Our starting design was a 67-residue minibinder with two helices, modelled against a hydrogenase expression/formation protein from Mesorhizobium.

The target sequence, possibly a single domain of that protein: MPSYLVRVLREQMRLPIVDEASIDTFLAPAADKAEHAILFFTGDPALRPEADDVAVVLPELLRAFPGRVRGAIVLRAAEDKLKPRFNVVVMPSLVVTRGAQPLGVIGKIRDWSEYMEKIGNWLSADAPVMAASGGSKVEITHAGNQIAR

The starting binder: MSEEEELRRLFRRRLRRVLFYLLKLLAARRSGASEEEVRRARERYRKEVERLDEVYEQWEERRRRRR

A model of the two together, with the target as the first chain:
């Protein structure tokens, strides 16, 4: 049973739910949509009580970057299949993307300054893209500069 | 502004209050505050979450009766 805070996000804040079938349509670039997105992987609220804490933070993160990011909740049944694509290891997590490409992951609940610093950096035009599941982000470099996180 | 849009603004304002107390709780944990101080911050945060839930349930009750 999802927590009431996740229900509030879906029902009152109108955050879309995405799964394997709909996520690429959600992430697809469009002239009238923000290029970046934040995907919320909740986990099981009974096993991951921090999911409610992240649900409290997410609406204000979206307001902190007005017009620059879209938010969505990942359907719980789809999480296991989508985790490798977005390098999600722990729950809950927020994934920041540019189009369909993941830029970074913030696992568990963090201080506000950490969210603002990391997300602000990832929204920069030159933020490097994360490797897909199983790849080492450190080992997947081109012979150029890489910003370690 | 529509009734639905006003409700979303209300919930957003209530969530910001909840967020304020969550951030105070997290700051207390980070700073190594006393066990009692952390406990009080947690209880305040949980109380604000409970108040938001009560508002949400009252809204759901009214919506079902009007529909």

All structures and outcomes here were computed, so take each effect on binding as a prediction.

Let's begin with how the binder sat. Along its first helix, L7, R8 and F11 gathered around target Q12, while V18, L19 and L22 lay against target V56 and its neighbours. Farther on, L23, L26 and R30 met the target stretch from I109 to W112. The second helix brought Y45 to target D53, V49 and L52 to target Y4, and Y56 to target V8 and E11. Each mutant was compared with the running best, initially this design.

## Mutant 1: E57Q

We start on the binder's second helix, where E57Q removed the charge from a glutamate with no steady target contact. What it produced was essentially unaltered predicted binding. The glutamine found no lasting partner either, which probably explains the indifference, and E57 stayed.

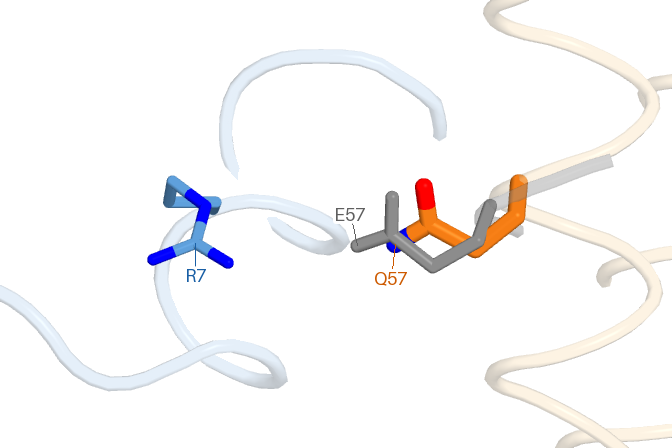
E57Q near target R7, with the old side chain in gray, the new one in orange and the target in blue. Throughout, dashed lines are the polar contacts of just the one model drawn; a bond that most other predictions lack is treated as absent in the text.

## Mutant 2: L23A

On the first helix, L23A trimmed a leucine that rested against target W112. This form was predicted to perform far worse than the running best. It could not be placed on the target with confidence, so we can only infer that the leucine's nonpolar cover for the tryptophan mattered.

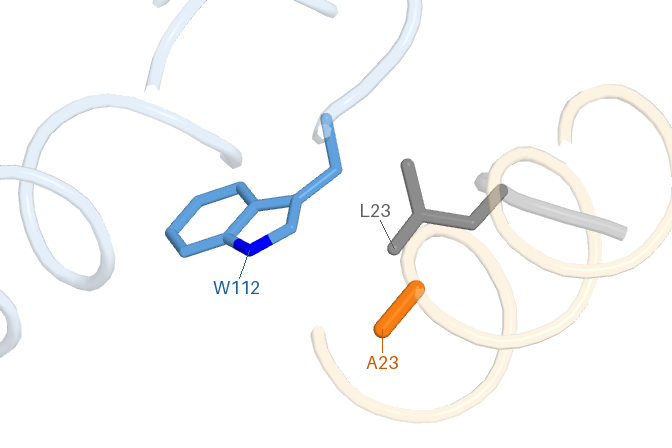
The binder's L23A replacement beside target W112.

## Mutant 3: R63K

R63K exchanged one positive side chain for another near the binder's end, where the arginine had no persistent partner. Taken on its own, it appeared to disfavor modelled binding. Yet the lysine formed a salt bridge with target E11, so the contacts did not explain the loss.

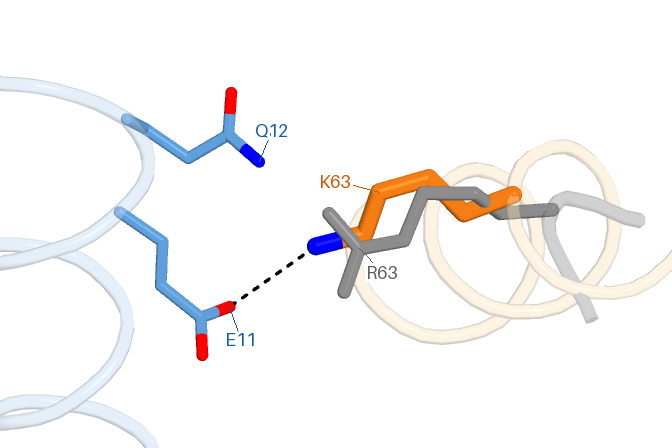
Binder R63K with target E11 and Q12.

## Mutant 4: Y45F

Y45F removed the hydroxyl from a second-helix tyrosine that lay against target D53 and hydrogen-bonded to it. With this variant, binding was expected to fall sharply relative to the running best. No reliable bound arrangement emerged. Since the ring remained, the likely cause was the missing hydrogen-bond donor for the aspartate.

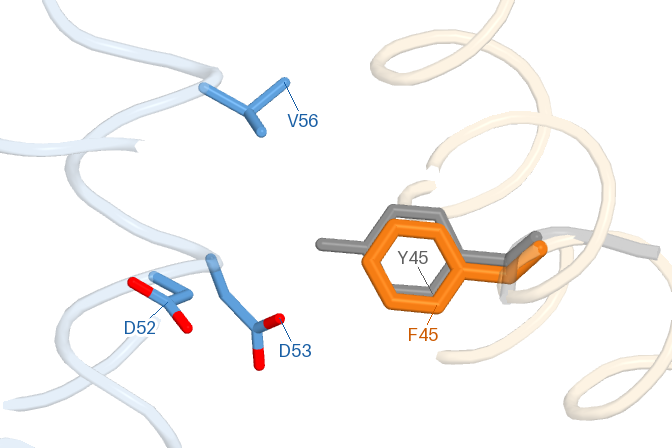
Y45F alongside target D52, D53 and V56.

## Mutant 5: L52M

Next came L52M, at a second-helix leucine that touched target Y4. Predicted affinity worsened. The methionine kept that contact and also reached target L5. Perhaps holding a more flexible side chain still cost more than the extra reach returned.

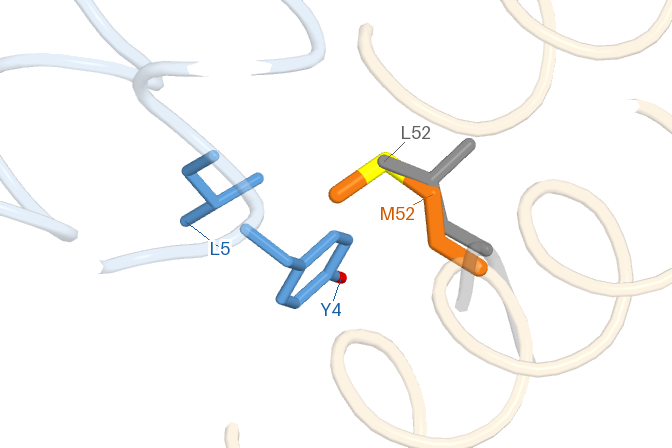
L52M next to target Y4 and L5.

## Mutant 6: L26M

L26M made the same exchange on the first helix, where the leucine met target I109. What this produced was weaker computed binding. The methionine touched target I109 and R110, but binder L23 lost its contact with target W112. That suggests the longer chain disturbed a useful neighbour.

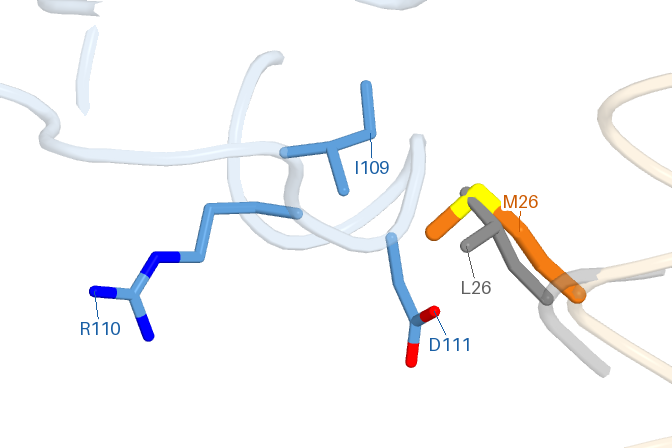
L26M by the target loop residues I109, R110 and D111.

## Mutant 7: Y56N

Binder Y56 leaned on target V8 and hydrogen-bonded to target E11, and Y56N put a small amide in its place. Against the target, this form performed far worse than the running best in the prediction. The asparagine touched target Y4 and hydrogen-bonded to target Q12, while binder F11 picked up target V8. Apparently these could not substitute for the tyrosine's broad ring and long reach.

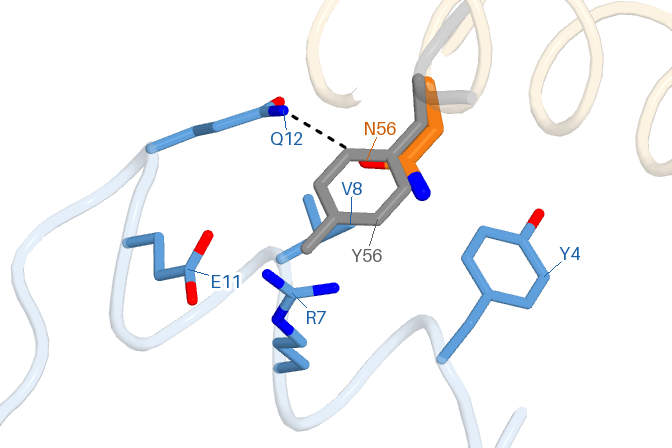
Y56N among target Y4, R7, V8, E11 and Q12.

## Mutant 8: F11S

F11S swapped a first-helix phenylalanine, seated against target Q12, for a small polar residue. By itself, it appeared to disfavor predicted binding strongly. The serine only grazed Q12, and binder R16 lost its salt bridge to target E60. Removing the ring may have unsettled the helix beyond the immediate site.

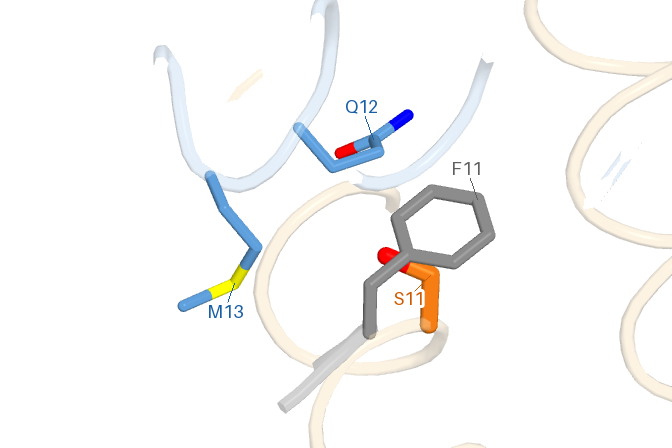
F11S with target Q12 and M13.

## Mutant 9: L19V

In the middle of the first helix, L19V shortened a leucine that contacted target V56, V57 and E60. Once this replacement was made, binding was expected to decrease greatly. The binder's placement became uncertain, leaving no new contacts to interpret. Valine plausibly fell short of the target surface, and its branching near the backbone also suits helices less well.

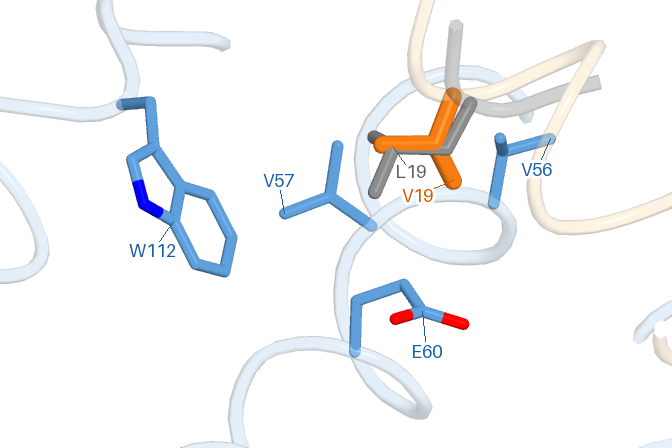
L19V facing target V56, V57, E60 and W112.

## Mutant 10: L19F

Then came L19F, which put an aromatic ring where that same leucine met target V56, V57 and E60. Predicted affinity improved, and this mutant became the running best. The phenylalanine retained those partners and extended to target W112. It seems there was room for a larger nonpolar group spanning the valines and the tryptophan.

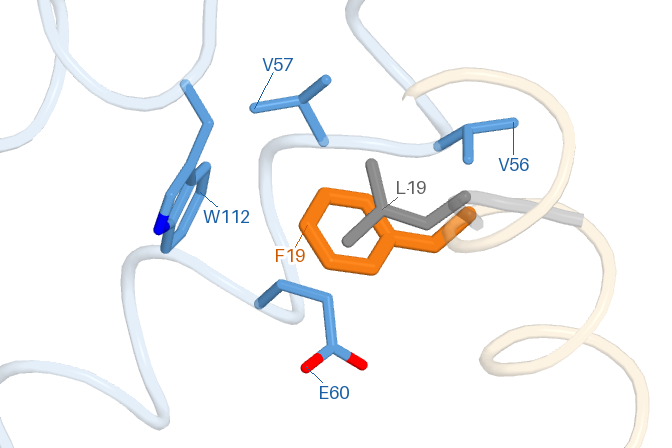
L19F facing target V56, V57, E60 and W112.

## Mutant 11: R16K

With L19F carried forward, R16K altered a first-helix arginine that sat close to the like charge of target R63. What it produced was about the same predicted binding, so R16 stayed. The lysine lay against target E60 but remained near target R63. Keeping the positive charge presumably preserved the balance of attraction and repulsion.

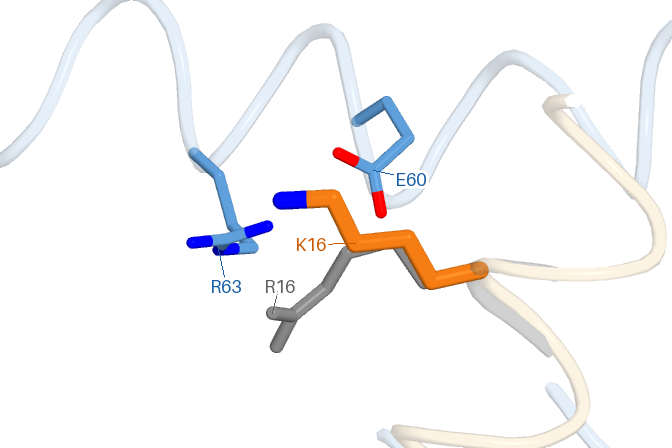
R16K near target E60 and R63.

## Mutant 12: V18A

V18A reduced a first-helix valine that pressed on target V56. This form was predicted to perform far better than the running best, and it took over that role. The alanine still touched V56, while binder L7 and R8 gained contact with target Q12, R8 also hydrogen-bonding to its backbone. The smaller side chain may have let the helix settle more snugly, and alanine's preference for helices could have helped too.

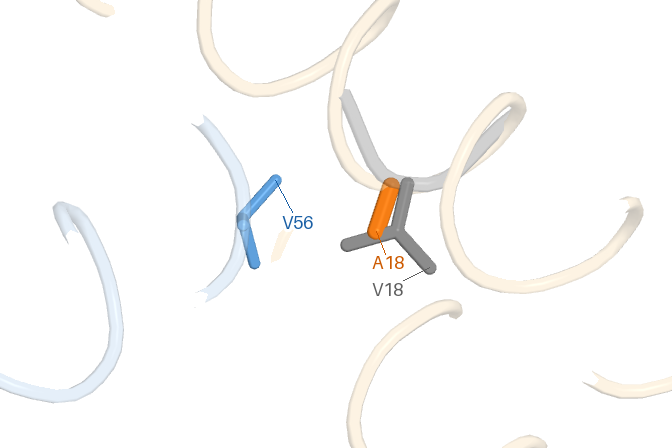
V18A opposite target V56.

## Mutant 13: Y56D

The running best now carried V18A/L19F. In it, Y56D replaced a tyrosine that spread across target Y4, R7, V8 and E11, with a hydrogen bond to E11. Taken alone, the replacement appeared to disfavor computed binding.

The aspartate kept target Y4 and V8 and formed a salt bridge with target R7, but no longer reached E11. Contacts shifted elsewhere too, with binder L15 gaining target V56 as F19 lost it. As with asparagine, a short polar group seemed unable to do the tyrosine's job.

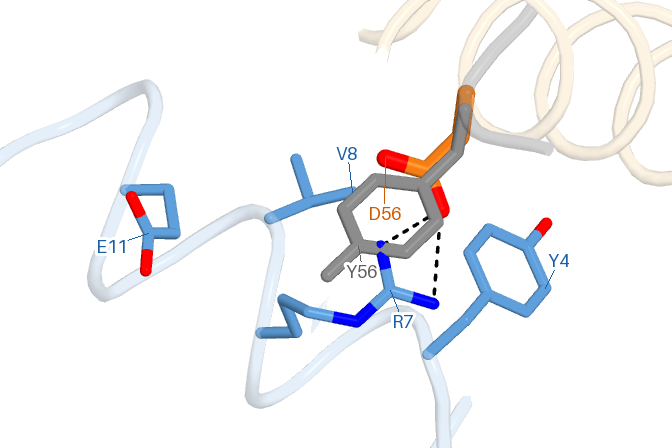
Y56D among target Y4, R7, V8 and E11.

## Mutant 14: F19L

F19L restored the original leucine while keeping A18, removing the ring that met target V56, V57, E60 and W112. For this variant, binding was expected to drop far below the running best. The leucine held the other partners but missed W112, and distant contacts, including binder L7 with target Q12, disappeared. The benefit of A18 may therefore have depended on having the ring next door.

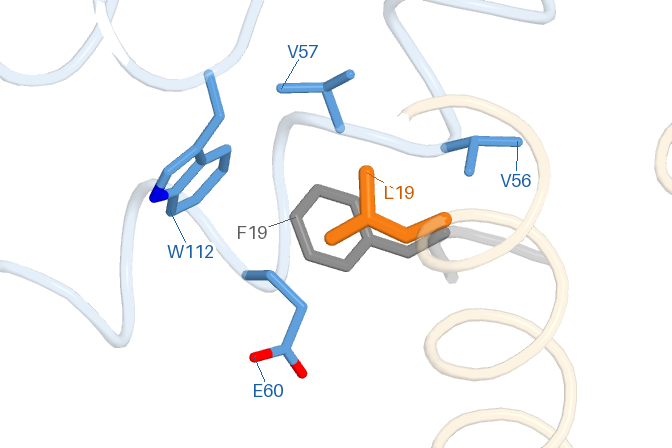
F19L beside target V56, V57, E60 and W112.

## Mutant 15: E60L

We turn to E60L, which removed a negative charge on the binder's second helix, close to the similarly charged target E11. Modelled affinity worsened. The leucine made no steady contact. Binder V49 gained target Y4 and W59 gained target E11, but other contacts went, including binder F19 with target V56. Relieving an apparent repulsion was not enough, and the contacts offered no clear reason why.

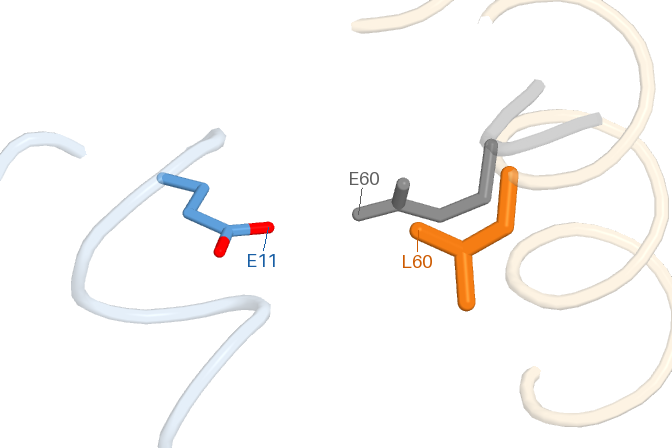
Binder E60L near target E11.

## Mutant 16: Y45H

Y45H put a smaller polar ring in place of the binder tyrosine that both touched and hydrogen-bonded to target D53. What it produced was much weaker predicted binding. Histidine kept a hydrogen bond but lost the close packing, and binder L7, V49 and D53 lost contacts as well. Together with Y45F, this suggested that the site needed both the tyrosine's bulk and its hydroxyl.

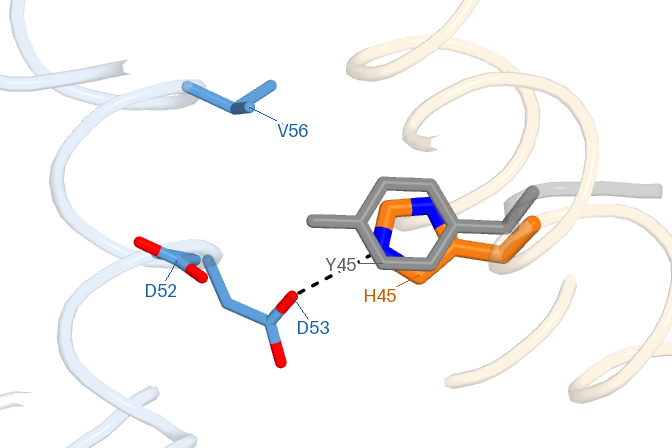
Y45H alongside target D52, D53 and V56.

## Mutant 17: R12I

Back on the first helix, R12I replaced an arginine that only brushed target M13 and R63. Against the target, this form was predicted to perform worse than the running best. The isoleucine settled on M13, and binder L15 gained target V56 and P59. However, binder L7, V49 and D53 lost their respective contacts with target Q12, L5 and S3. The local gain may have come at the expense of the overall fit.

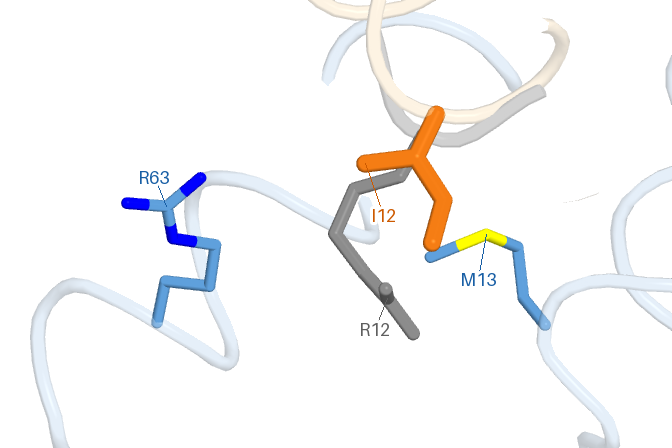
R12I with target M13 and R63.

## The final design and the target's preferences

The best design overall was V18A/L19F, which had a confidently modelled interface and was predicted to bind far better than the starting design.

Its sequence: MSEEEELRRLFRRRLRRAFFYLLKLLAARRSGASEEEVRRARERYRKEVERLDEVYEQWEERRRRRR

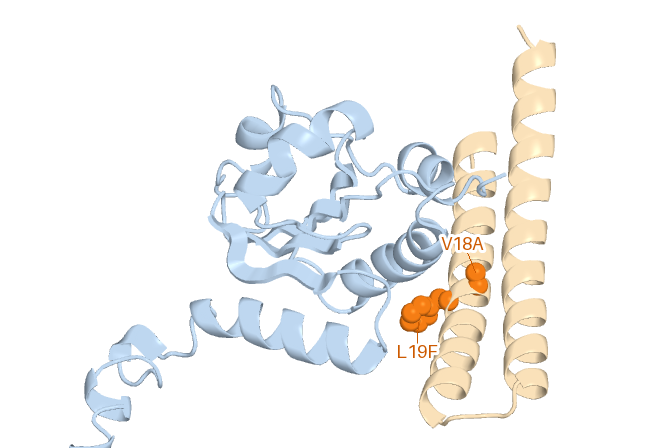
The whole final complex, with the target in pale blue, the binder in pale orange and the V18A/L19F side chains as orange spheres.

So what did this target want from a binder? On the first helix, the predictions favored a nonpolar face with carefully matched sizes: a small alanine at 18 against target V56, beside a large aromatic ring at 19 reaching from the target's valines to W112. They also favored keeping phenylalanine at 11 against target Q12, and leucines at 23 and 26 against target W112 and I109. Either arginine or lysine served at 16.

On the second helix, they favored tyrosines at 45 and 56, each combining packing with a hydrogen bond to a target carboxylate, D53 and E11 respectively. Leucine was preferred to methionine at binder position 52, while position 57 tolerated glutamine in the starting design.

Above all, the predictions argued against shrinking binder residues 11, 19, 23 or 56, or giving up the tyrosine at 45. They also discouraged methionine at 26, lysine at 63, and the nonpolar replacements tried at 12 and 60. Several mutants gained a contact or even a salt bridge and still lost predicted affinity, so a new interaction was best judged by how the whole binder sat afterward.